The target was a DUF4864 domain-containing protein from Acinetobacter.

Target sequence: MIAASAQQNSKSAILFEALIDRNSEKIMALVEPNVRAAFLQNPDALNHVYGILPNYFLDQAEIVAVAQIDEQSAGEITKIDYAYIYPEEIVLLSVVYQGHEGGDDVVGLWVDVQHSTSS

Starting nanobody, numbered sequentially along the chain: QVQLVESGGGLVRPGGSLRLSCAASGSTYSINAMGWYRQAPGKQRELVARINWIGITKYADSVKGRFTISRDNAKNAVYLQMNSLKPEDTAVYYCNAEGGYPFGGHYWGQGTQVTVSS

A model of the two together, with the target as the first chain:
């Protein structure tokens, strides 16, 4: 079974906290240059995420999936999917890390929020 | 890169059924949600149904109880079963995939026409 490293889980939690805090500078410092470049190409994307995220941090995530992938353009990457379960919604966070060796270089990020009552 | 290929559109009488299919190819590891939007002439594109990678679905109110979205994760495909079709369901239906490397965006198919007419 493939598992996320402690280093990756720790970095993912720090990244989620920065997202909850709407701290764009900290998010930019936590991600690799390719992700920073993507924010420049779509500057409203982060503001959209801020608009859907809850306003307080939960420090416990459920790991939904971990995949080690060899992708021709990206090389070796590890995709980790987390769920943060709030009383009225679930925040879904995917973080893509470079390599298969448990490193914490963030090369991809995706966020979604699902409301548990009507969605 | 992600490519989406839709199929299953056509002409059907009111009350009939159609099943739309969409297959994703390319760098599909980054897809976190897939779904269907539709656009009728002179109207804005609207969400019809969406399913995320853990199976949570969302539907437009106008199709609830009549349409069912499903996903085959092994094939990177989504399906929309459309039952009890009405003339107001007439539109071009677009497959959509959400997510991406390094930061997510939307990928769109070319669309498939659904026409509900007597």
């Amino acid at each position: 079974m493939i598992a996320a490293s402690a280093q990756q889980n720790s970095k993912s939690a720090i990244l989620f906290e920065a997202l909850i805090d709407r701290n764009s500078e900290k998010i930019m410092a936590l991600v690799e240059p390719n992700v920073r470049a993507a924010f420049l190409q779509n500057p409203d994307a982060l503001n959209h995420v801020y608009g859907i995220l809850p306003n307080y941090f939960l420090d416990q995530a459920e790991i939904v999936a971990v995949a080690q992938i060899d992708e021709q353009s990206a090389g070796e990457i590890t995709k980790i999917d987390y769920a943060y379960i709030y009383p009225e919604e679930i925040v879904l966070l995917s973080v893509v890390y470079q390599g298969h060796e448990g490193g914490d270089d963030v090369v991809g990020l995706w966020v979604d929020v699902q409301h548990s009552t009507s969605s | 890169q992600v490519q989406l290929v839709e199929s299953g559109g056509g002409l059907v009488r009111p009350g009939g059924s159609l099943r739309l299919s969409c297959a994703a190819s390319g760098s599909t590891y980054s897809i976190n949600a897939m779904g269907w939007y539709r656009q009728a002439p002179g109207k804005q594109r609207e969400l019809v149904a969406r399913i995320n990678w853990i199976g949570i679905t969302k539907y437009a109110d106008s199709v609830k109880g009549r349409f069912t979205i499903s996903r085959d994760n092994a094939k990177n495909a989504v399906y929309l079963q459309m039952n009890s079709l009405k003339p107001e369901d007439t539109a071009v239906y677009y497959c959509n995939a959400e997510g991406g490397y390094p930061f997510g965006g939307h990928y769109w198919g070319q669309g498939t026409q659904v026409t509900v007419s007597s």

All structures and effects described here came from a structural model and remain predictions, unverified by measurement.

Step 1 put tryptophan in place of Tyr101 and glutamine in place of Pro102, both in the binder's CDR3. Tyr101 had packed against the target's Ala74, Val96 and Val107, while Pro102 only grazed Asn34, Ala38 and the Val107 to Leu109 stretch. Computed binding stayed about level, so the starting design remained the template for further changes. Trp101 lay against Glu71, Ile77, Val96 and Gly108 and made a backbone hydrogen bond to Leu109, while Gln102 stayed peripheral. The binder's Phe103 also reached Val49, Trp110 and Val111. The loop seemed to have rearranged its contacts without a net gain.

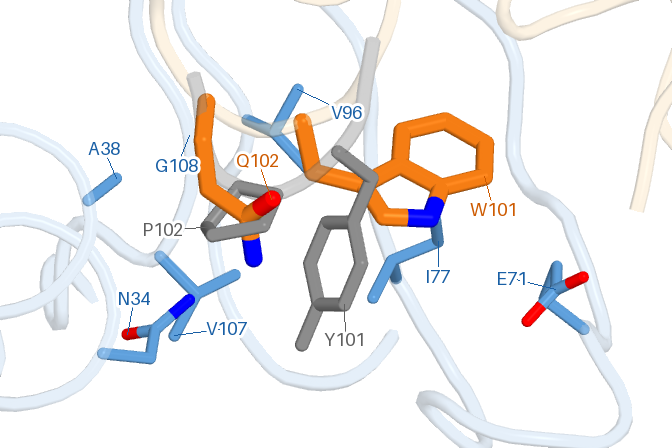
Trp101 and Gln102 near the target's Asn34, Glu71, Ile77 and Val96, with old side chains in gray, new ones in orange and target residues in blue. The close-ups each come from a single predicted structure, whose polar contacts are dashed; only those that persist from model to model count as bonds in the text.

Step 2 tried valine in place of Tyr101, removing the ring that rested on the target's Ala74, Val96 and Val107. The change was predicted to be harmless, though no better, and the template stood. The model could not place this variant reliably, but the outcome suggested that a smaller hydrophobic residue could serve here in this template.

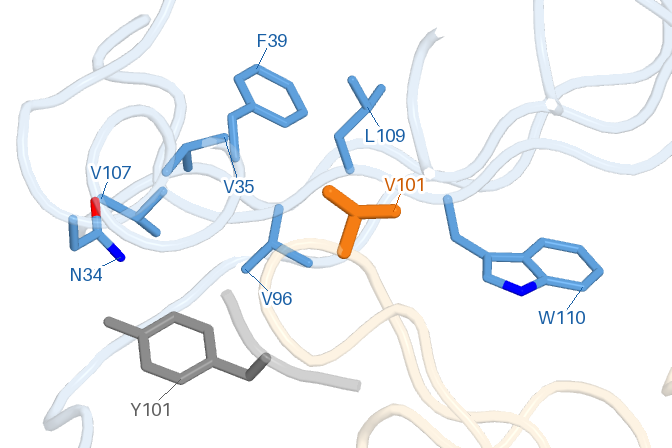
Valine in place of Tyr101, laid onto the earlier design's pose near the target's Val96, Val107 and Leu109.

Step 3 combined histidine in place of Tyr29 in CDR1 with arginine in place of Gly104 in CDR3. Tyr29 had covered the target's Ile69, Glu71 and Ile77, and Gly104 had brushed Leu109. Predicted affinity decreased, and the pair was dropped. The binding geometry was uncertain. A more polar ring beside the isoleucines or a bulky charge beside Leu109 could each have been responsible.

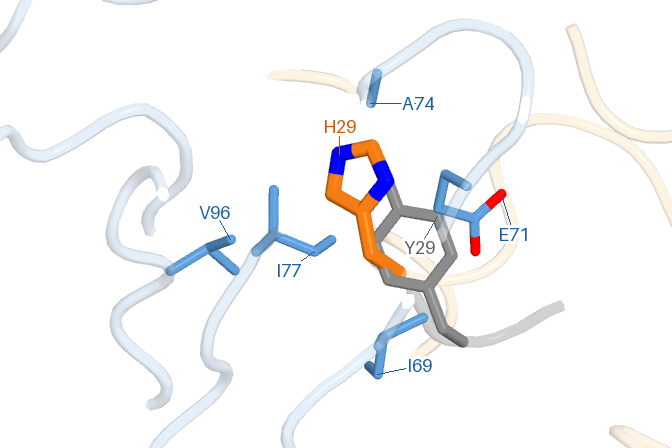
Histidine in place of Tyr29, near the target's Ile69, Glu71 and Ile77.

Step 4 introduced tyrosine in place of both Ser27 in CDR1 and Thr57 in CDR2. Ser27 had hydrogen-bonded to the target's Glu71, whereas Thr57 had only slight contact with Ser119. The variant ranked about the same, and neither change was kept. No dependable pose emerged to show whether the rings were accommodated or their effects canceled.

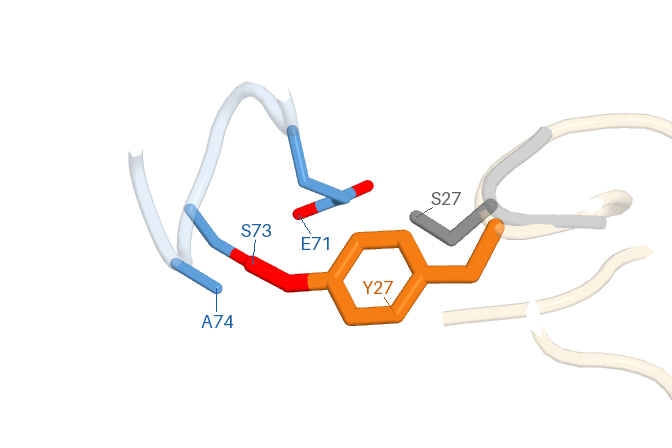
Tyrosine in place of Ser27, near the target's Glu71, Ser73 and Ala74.

In step 5, tryptophan went in place of Ser27, the hydrogen-bond partner of the target's Glu71. This was predicted to weaken binding and was discarded. Its contacts could not be trusted. Size alone was a doubtful explanation, since the pair containing Tyr27 had been tolerated, but tryptophan also lacks the hydroxyl that serine and tyrosine can offer a glutamate.

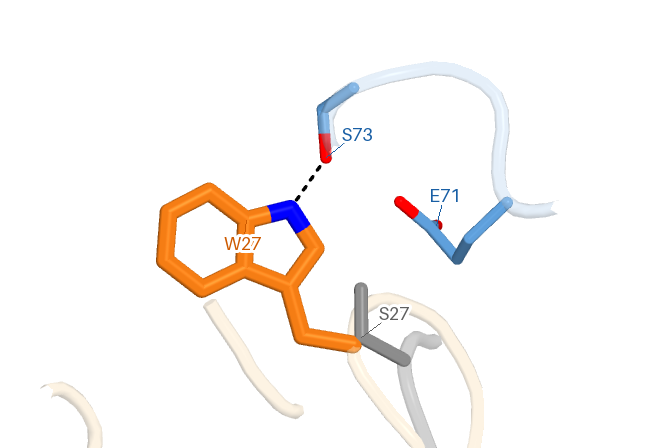
Tryptophan in place of Ser27, beside the target's Glu71 and Ser73.

Step 6 placed arginine at the position of Pro102, which sat loosely by the target's Asn34, Ala38, Val107, Gly108 and Leu109. Computed binding went down, so proline stayed. The complex was poorly defined. Glutamine had been tolerated alongside Trp101, so a long, charged side chain near this largely nonpolar surface seemed a likelier problem than loss of the proline ring.

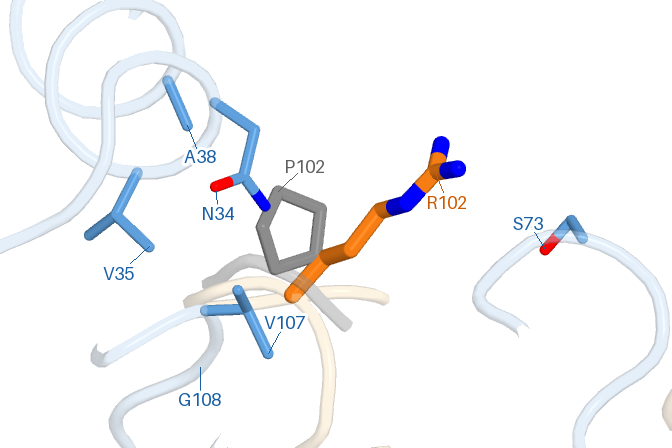
Arginine in place of Pro102, near the target's Asn34, Val35, Ala38 and Val107.

Step 7 used arginine in place of Tyr101 and proline in place of Phe103. The tyrosine had contacted the target's Ala74, Val96 and Val107, and the phenylalanine had nestled against Phe39, Ala45 and Leu109. The pair ranked worse and was set aside. Without a reliable structure the cause stayed open, although both changes removed aromatic rings from hydrophobic surfaces, and proline could also have distorted the loop.

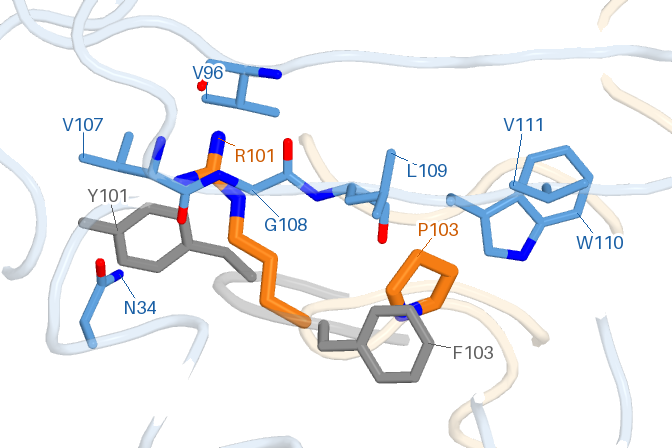
Arg101 and Pro103, laid onto the earlier design's pose near the target's Val96, Val107, Leu109 and Trp110.

Step 8 brought aspartate in place of both Ile31 in CDR1 and Pro102. Ile31 had just reached the target's Lys79, and Pro102 had light contact around Ala38 and Val107. Together the changes were predicted to be harmful, and the template was unchanged. The pose was too uncertain to show any salt bridge to Lys79. The result fitted a dislike of charge at position 102, though Asp31 could equally have been the cause.

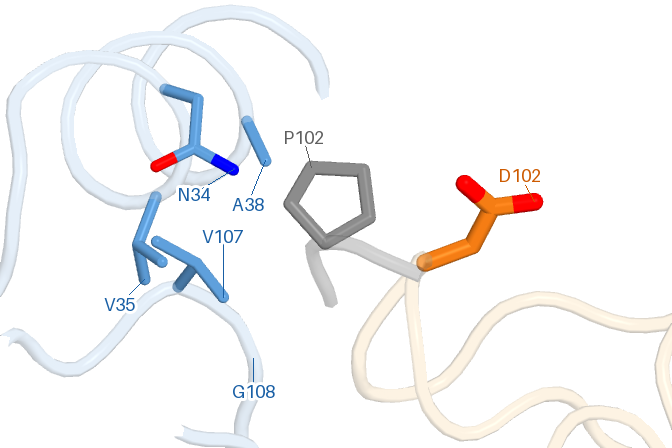
Aspartate in place of Pro102, laid onto the earlier design's pose near the target's Asn34, Ala38 and Val107.

Step 9 tested methionine in place of Tyr29, whose ring lay across the target's Ile69, Glu71 and Ile77. Predicted affinity increased, and this variant became the template. Met29 packed only on Ile69. In CDR3, Phe103 gained the target's Val49 while Tyr101 lost Val96. A flexible, nonpolar side chain may have let the binder settle more comfortably, though the contacts did not clearly explain the gain.

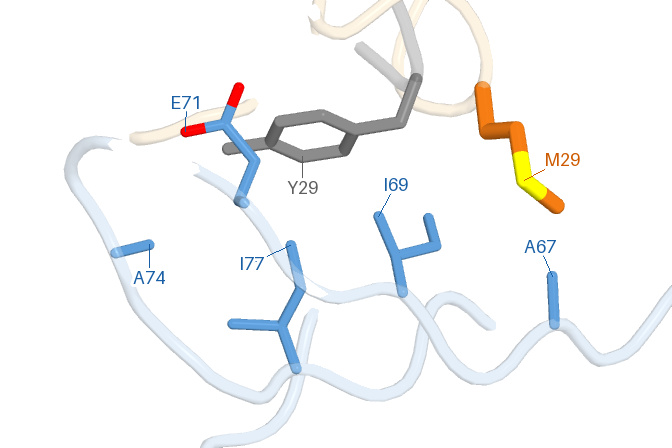
Methionine in place of Tyr29, near the target's Ile69, Glu71 and Ile77.

Step 10 put phenylalanine in place of Trp53 in CDR2, which in this template rested on the target's Val64 and Asp81. The change was predicted to strengthen binding and was carried forward. Phe53 kept those contacts and added Leu92 and Trp110, suggesting that the smaller ring fitted more closely against the target's strands.

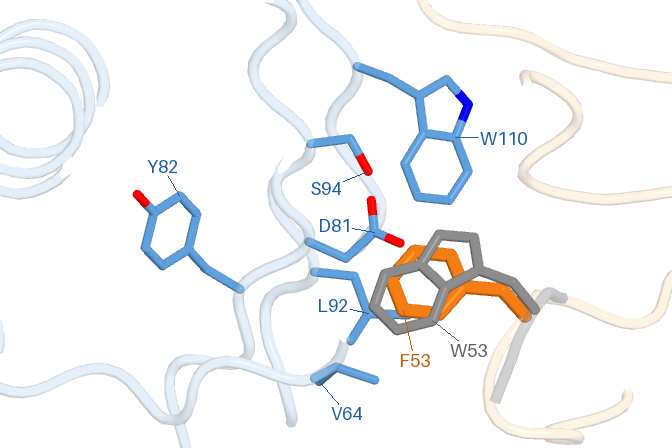
Phenylalanine in place of Trp53, among the target's Val64, Asp81, Leu92 and Trp110.

Step 11 paired leucine in place of Ile56 in CDR2 with isoleucine in place of Gly100 in CDR3. Ile56 had leaned on the target's Gln114, and Gly100 had made a backbone hydrogen bond to Leu109. Computed binding went up, and both changes entered the template. Leu56 still touched Gln114. Ile100 preserved the backbone bond and added packing against Lys79, Val96 and Trp110, while the binder's Phe53 lost Val64. Filling the space beside the glycine was a plausible source of the gain, but neither change was tested alone.

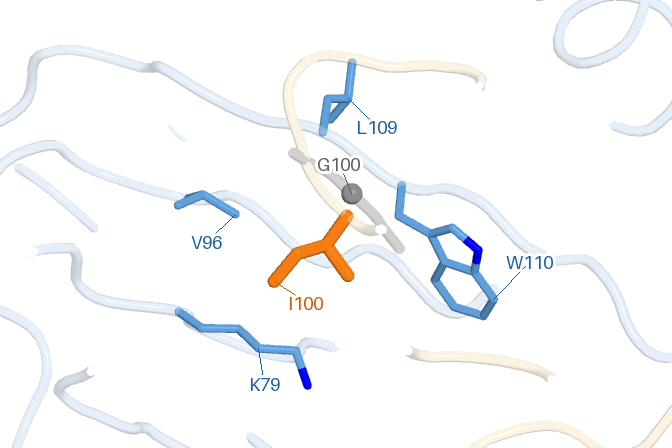
Isoleucine in place of Gly100, with the target's Lys79, Val96, Leu109 and Trp110.

Step 12 tried tryptophan in place of Met29 and asparagine in place of Tyr101. Met29 had touched the target's Ile69. Tyr101 by now packed on Glu71, Ala74 and Ile77 and hydrogen-bonded to Glu71 and Ser73. The variant ranked worse and was not kept. The binder shifted, with Trp29 packing on Ile69 and Ile77 and hydrogen-bonding to Glu71 and Lys79. Asn101 made only a backbone bond to Leu109, which Ile100 lost, and the binder's Glu98 lost its bond to Trp110. The new contacts apparently did not repay the disturbance of CDR3.

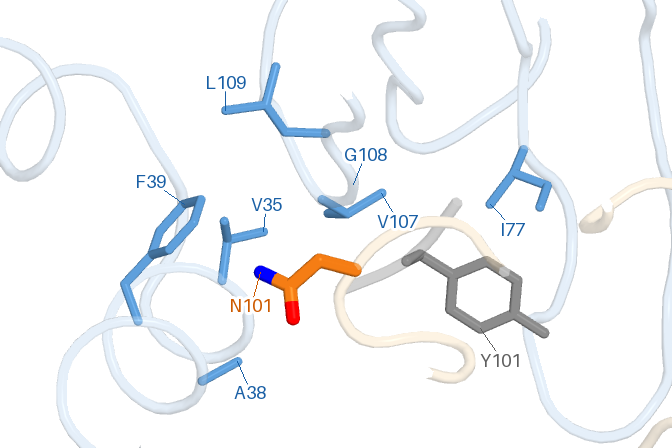
Asparagine in place of Tyr101, near the target's Ile77, Val107, Gly108 and Leu109.

In step 13, tyrosine went in place of Phe53 and alanine in place of Tyr101. Phe53 had rested on the target's Asp81 and Trp110, and Tyr101 had engaged Glu71, Ser73, Ala74 and Ile77. Predicted affinity decreased sharply, and both changes were rejected. Tyr53 kept the same partners, but Ala101 merely skimmed Val107 and Gly108. Losing the packing and hydrogen bonds at position 101 was the more visible cost, although the added hydroxyl at 53 may also have mattered.

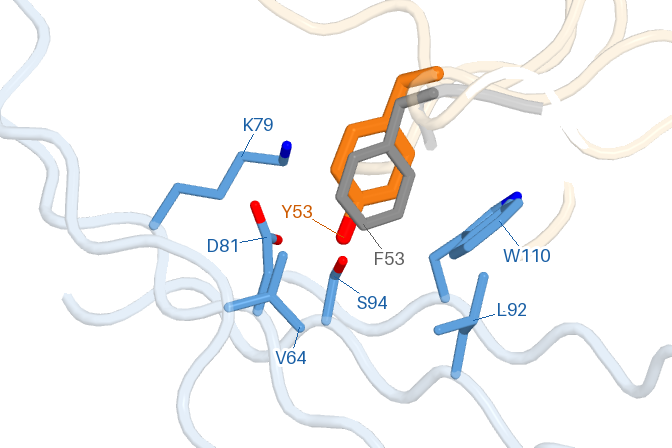
Tyrosine in place of Phe53, near the target's Asp81, Leu92 and Trp110.

Step 14 introduced tyrosine in place of Asn52, a CDR2 residue hydrogen-bonded to the target's Asp112. This was predicted to weaken binding greatly, so asparagine remained. Tyr52 packed on Leu92, Trp110, Asp112 and Gln114 and hydrogen-bonded to the last two, and the binder's Ile54 gained Val64. However, Ile100 lost its backbone bond to Leu109. Despite its added contacts, the large ring may have levered CDR3 away from the target's strand.

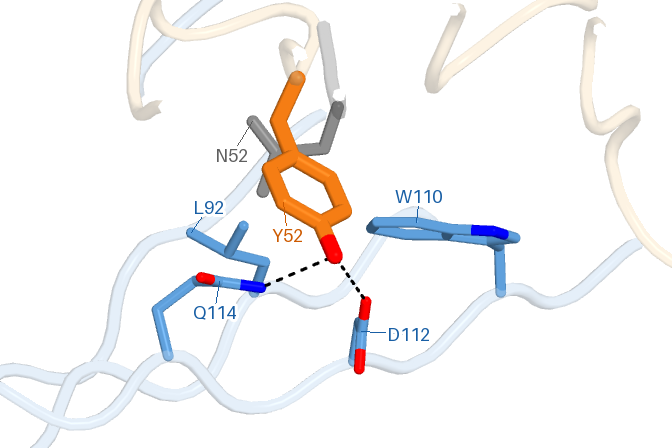
Tyrosine in place of Asn52, with the target's Leu92, Trp110, Asp112 and Gln114.

Step 15 combined phenylalanine in place of Leu56 with asparagine in place of Gly104. Leu56 had contacted the target's Gln114, and Gly104 now lay loosely by Asn42 and Ala45. The pair was predicted to be helpful and became the template. Phe56 reached Ile90 as well as Gln114. Asn104 made a backbone bond to Leu109, packed on Trp110 and hydrogen-bonded to the backbone of Val111, while the binder's Pro102 lost Asn34. Both the wider hydrophobic cover and the closer pairing with the strand could have contributed.

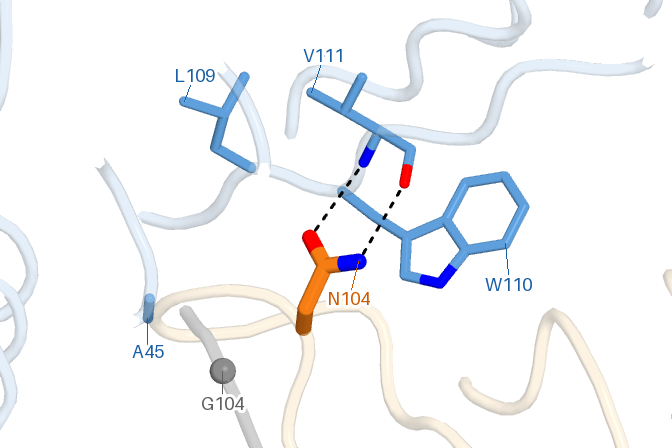
Asparagine in place of Gly104, beside the target's Leu109, Trp110 and Val111.

Step 16 used histidine in place of Ser30 in CDR1 and isoleucine in place of Phe56. Ser30 had hydrogen-bonded to the target's Glu71, and Phe56 had spanned Ile90 and Gln114. Computed binding fell steeply, and the template stood. His30 touched Glu71 without a hydrogen bond, and Ile56 touched only Gln114. Either loss could have been costly.

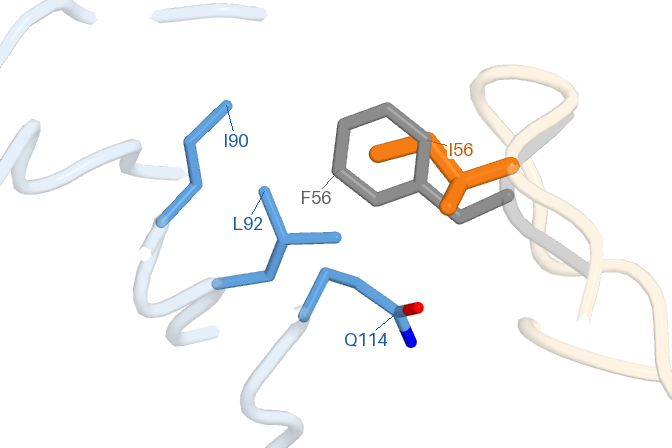
Isoleucine in place of Phe56, shown for the variant with His30, near the target's Ile90, Leu92 and Gln114.

Step 17 tested isoleucine in place of Phe56 alone, again removing the ring from the target's Ile90 and Gln114. It ranked worse, and phenylalanine was retained. Ile56 kept Gln114 but fell short of Ile90, which pointed to the value of the ring's reach. The decline was milder than in step 16, implying that His30 had done additional harm there.

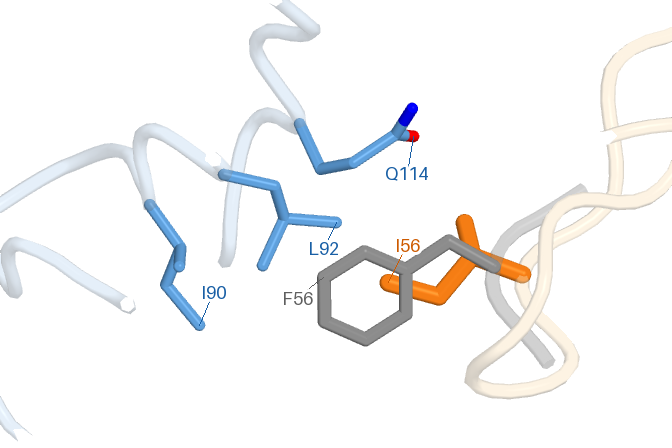
Isoleucine in place of Phe56 as a single change, near the target's Ile90, Leu92 and Gln114.

Step 18 put isoleucine in place of Gly99, a CDR3 residue in faint contact with the target's Trp110. Predicted affinity increased, and the change was kept. Ile99 had equally little contact with Trp110, so the interface did not explain the gain. Replacing a flexible glycine with a branched residue may have steadied the loop.

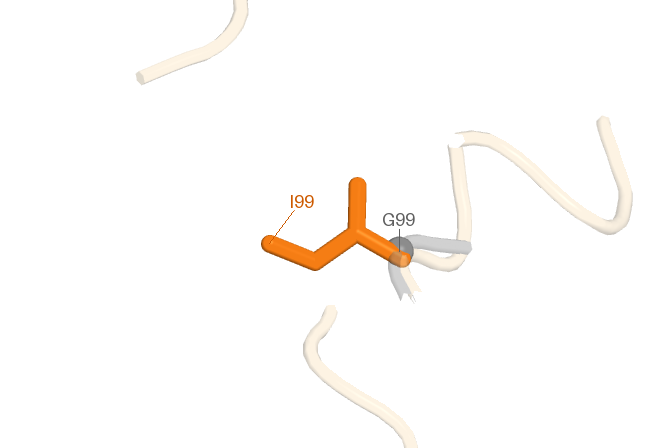
Isoleucine in place of Gly99, with no target residue close enough to be drawn.

That variant was the best overall. It carried Met29, Phe53, Phe56, Ile99, Ile100 and Asn104, ranked far better than the start, and had a confidently modelled interface.

Final sequence: QVQLVESGGGLVRPGGSLRLSCAASGSTMSINAMGWYRQAPGKQRELVARINFIGFTKYADSVKGRFTISRDNAKNAVYLQMNSLKPEDTAVYYCNAEIIYPFNGHYWGQGTQVTVSS

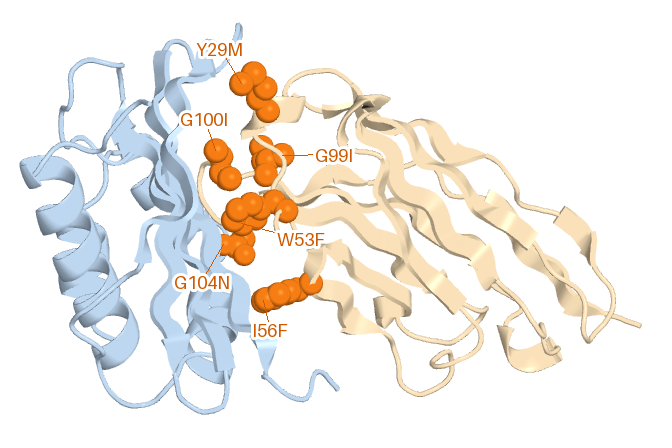
The whole final complex, with the target in pale blue, the binder in pale orange and side chains that differ from the start as orange spheres.

The predictions favored a binder whose CDR3 paired with the target's Leu109 to Val111 strand, through backbone bonds from positions 100, 102 and 104 and a further hydrogen bond from Asn104. Hydrophobic side chains flanked this pairing, with Ile100 on Val96 and Trp110, Pro102 on Val35 and Ala38, and Phe103 among Phe39, Ala45, Leu46, Val49 and Leu109. Tyr101 supplied packing and a hydrogen bond at Glu71, and isoleucine was preferred to glycine behind the interface at 99. Elsewhere the model favored flexible methionine at 29 against Ile69, phenylalanine at 53 against Asp81 and Trp110, and phenylalanine at 56 reaching Ile90. Small polar residues suited positions 30 and 52, bonding to Glu71 and Asp112. The binder's Asn32, Arg50, Ile54 and Glu98 also contacted the target but were never varied.

The predictions argued against tryptophan at 27, rings at 30 and 52, and arginine at 102. Less certainly, because they came from paired changes, they disfavored aspartate at 102, alanine, asparagine or arginine at 101, and proline at 103. Extra contacts were not predicted to help when they came at the expense of the backbone bond between position 100 and the target's Leu109.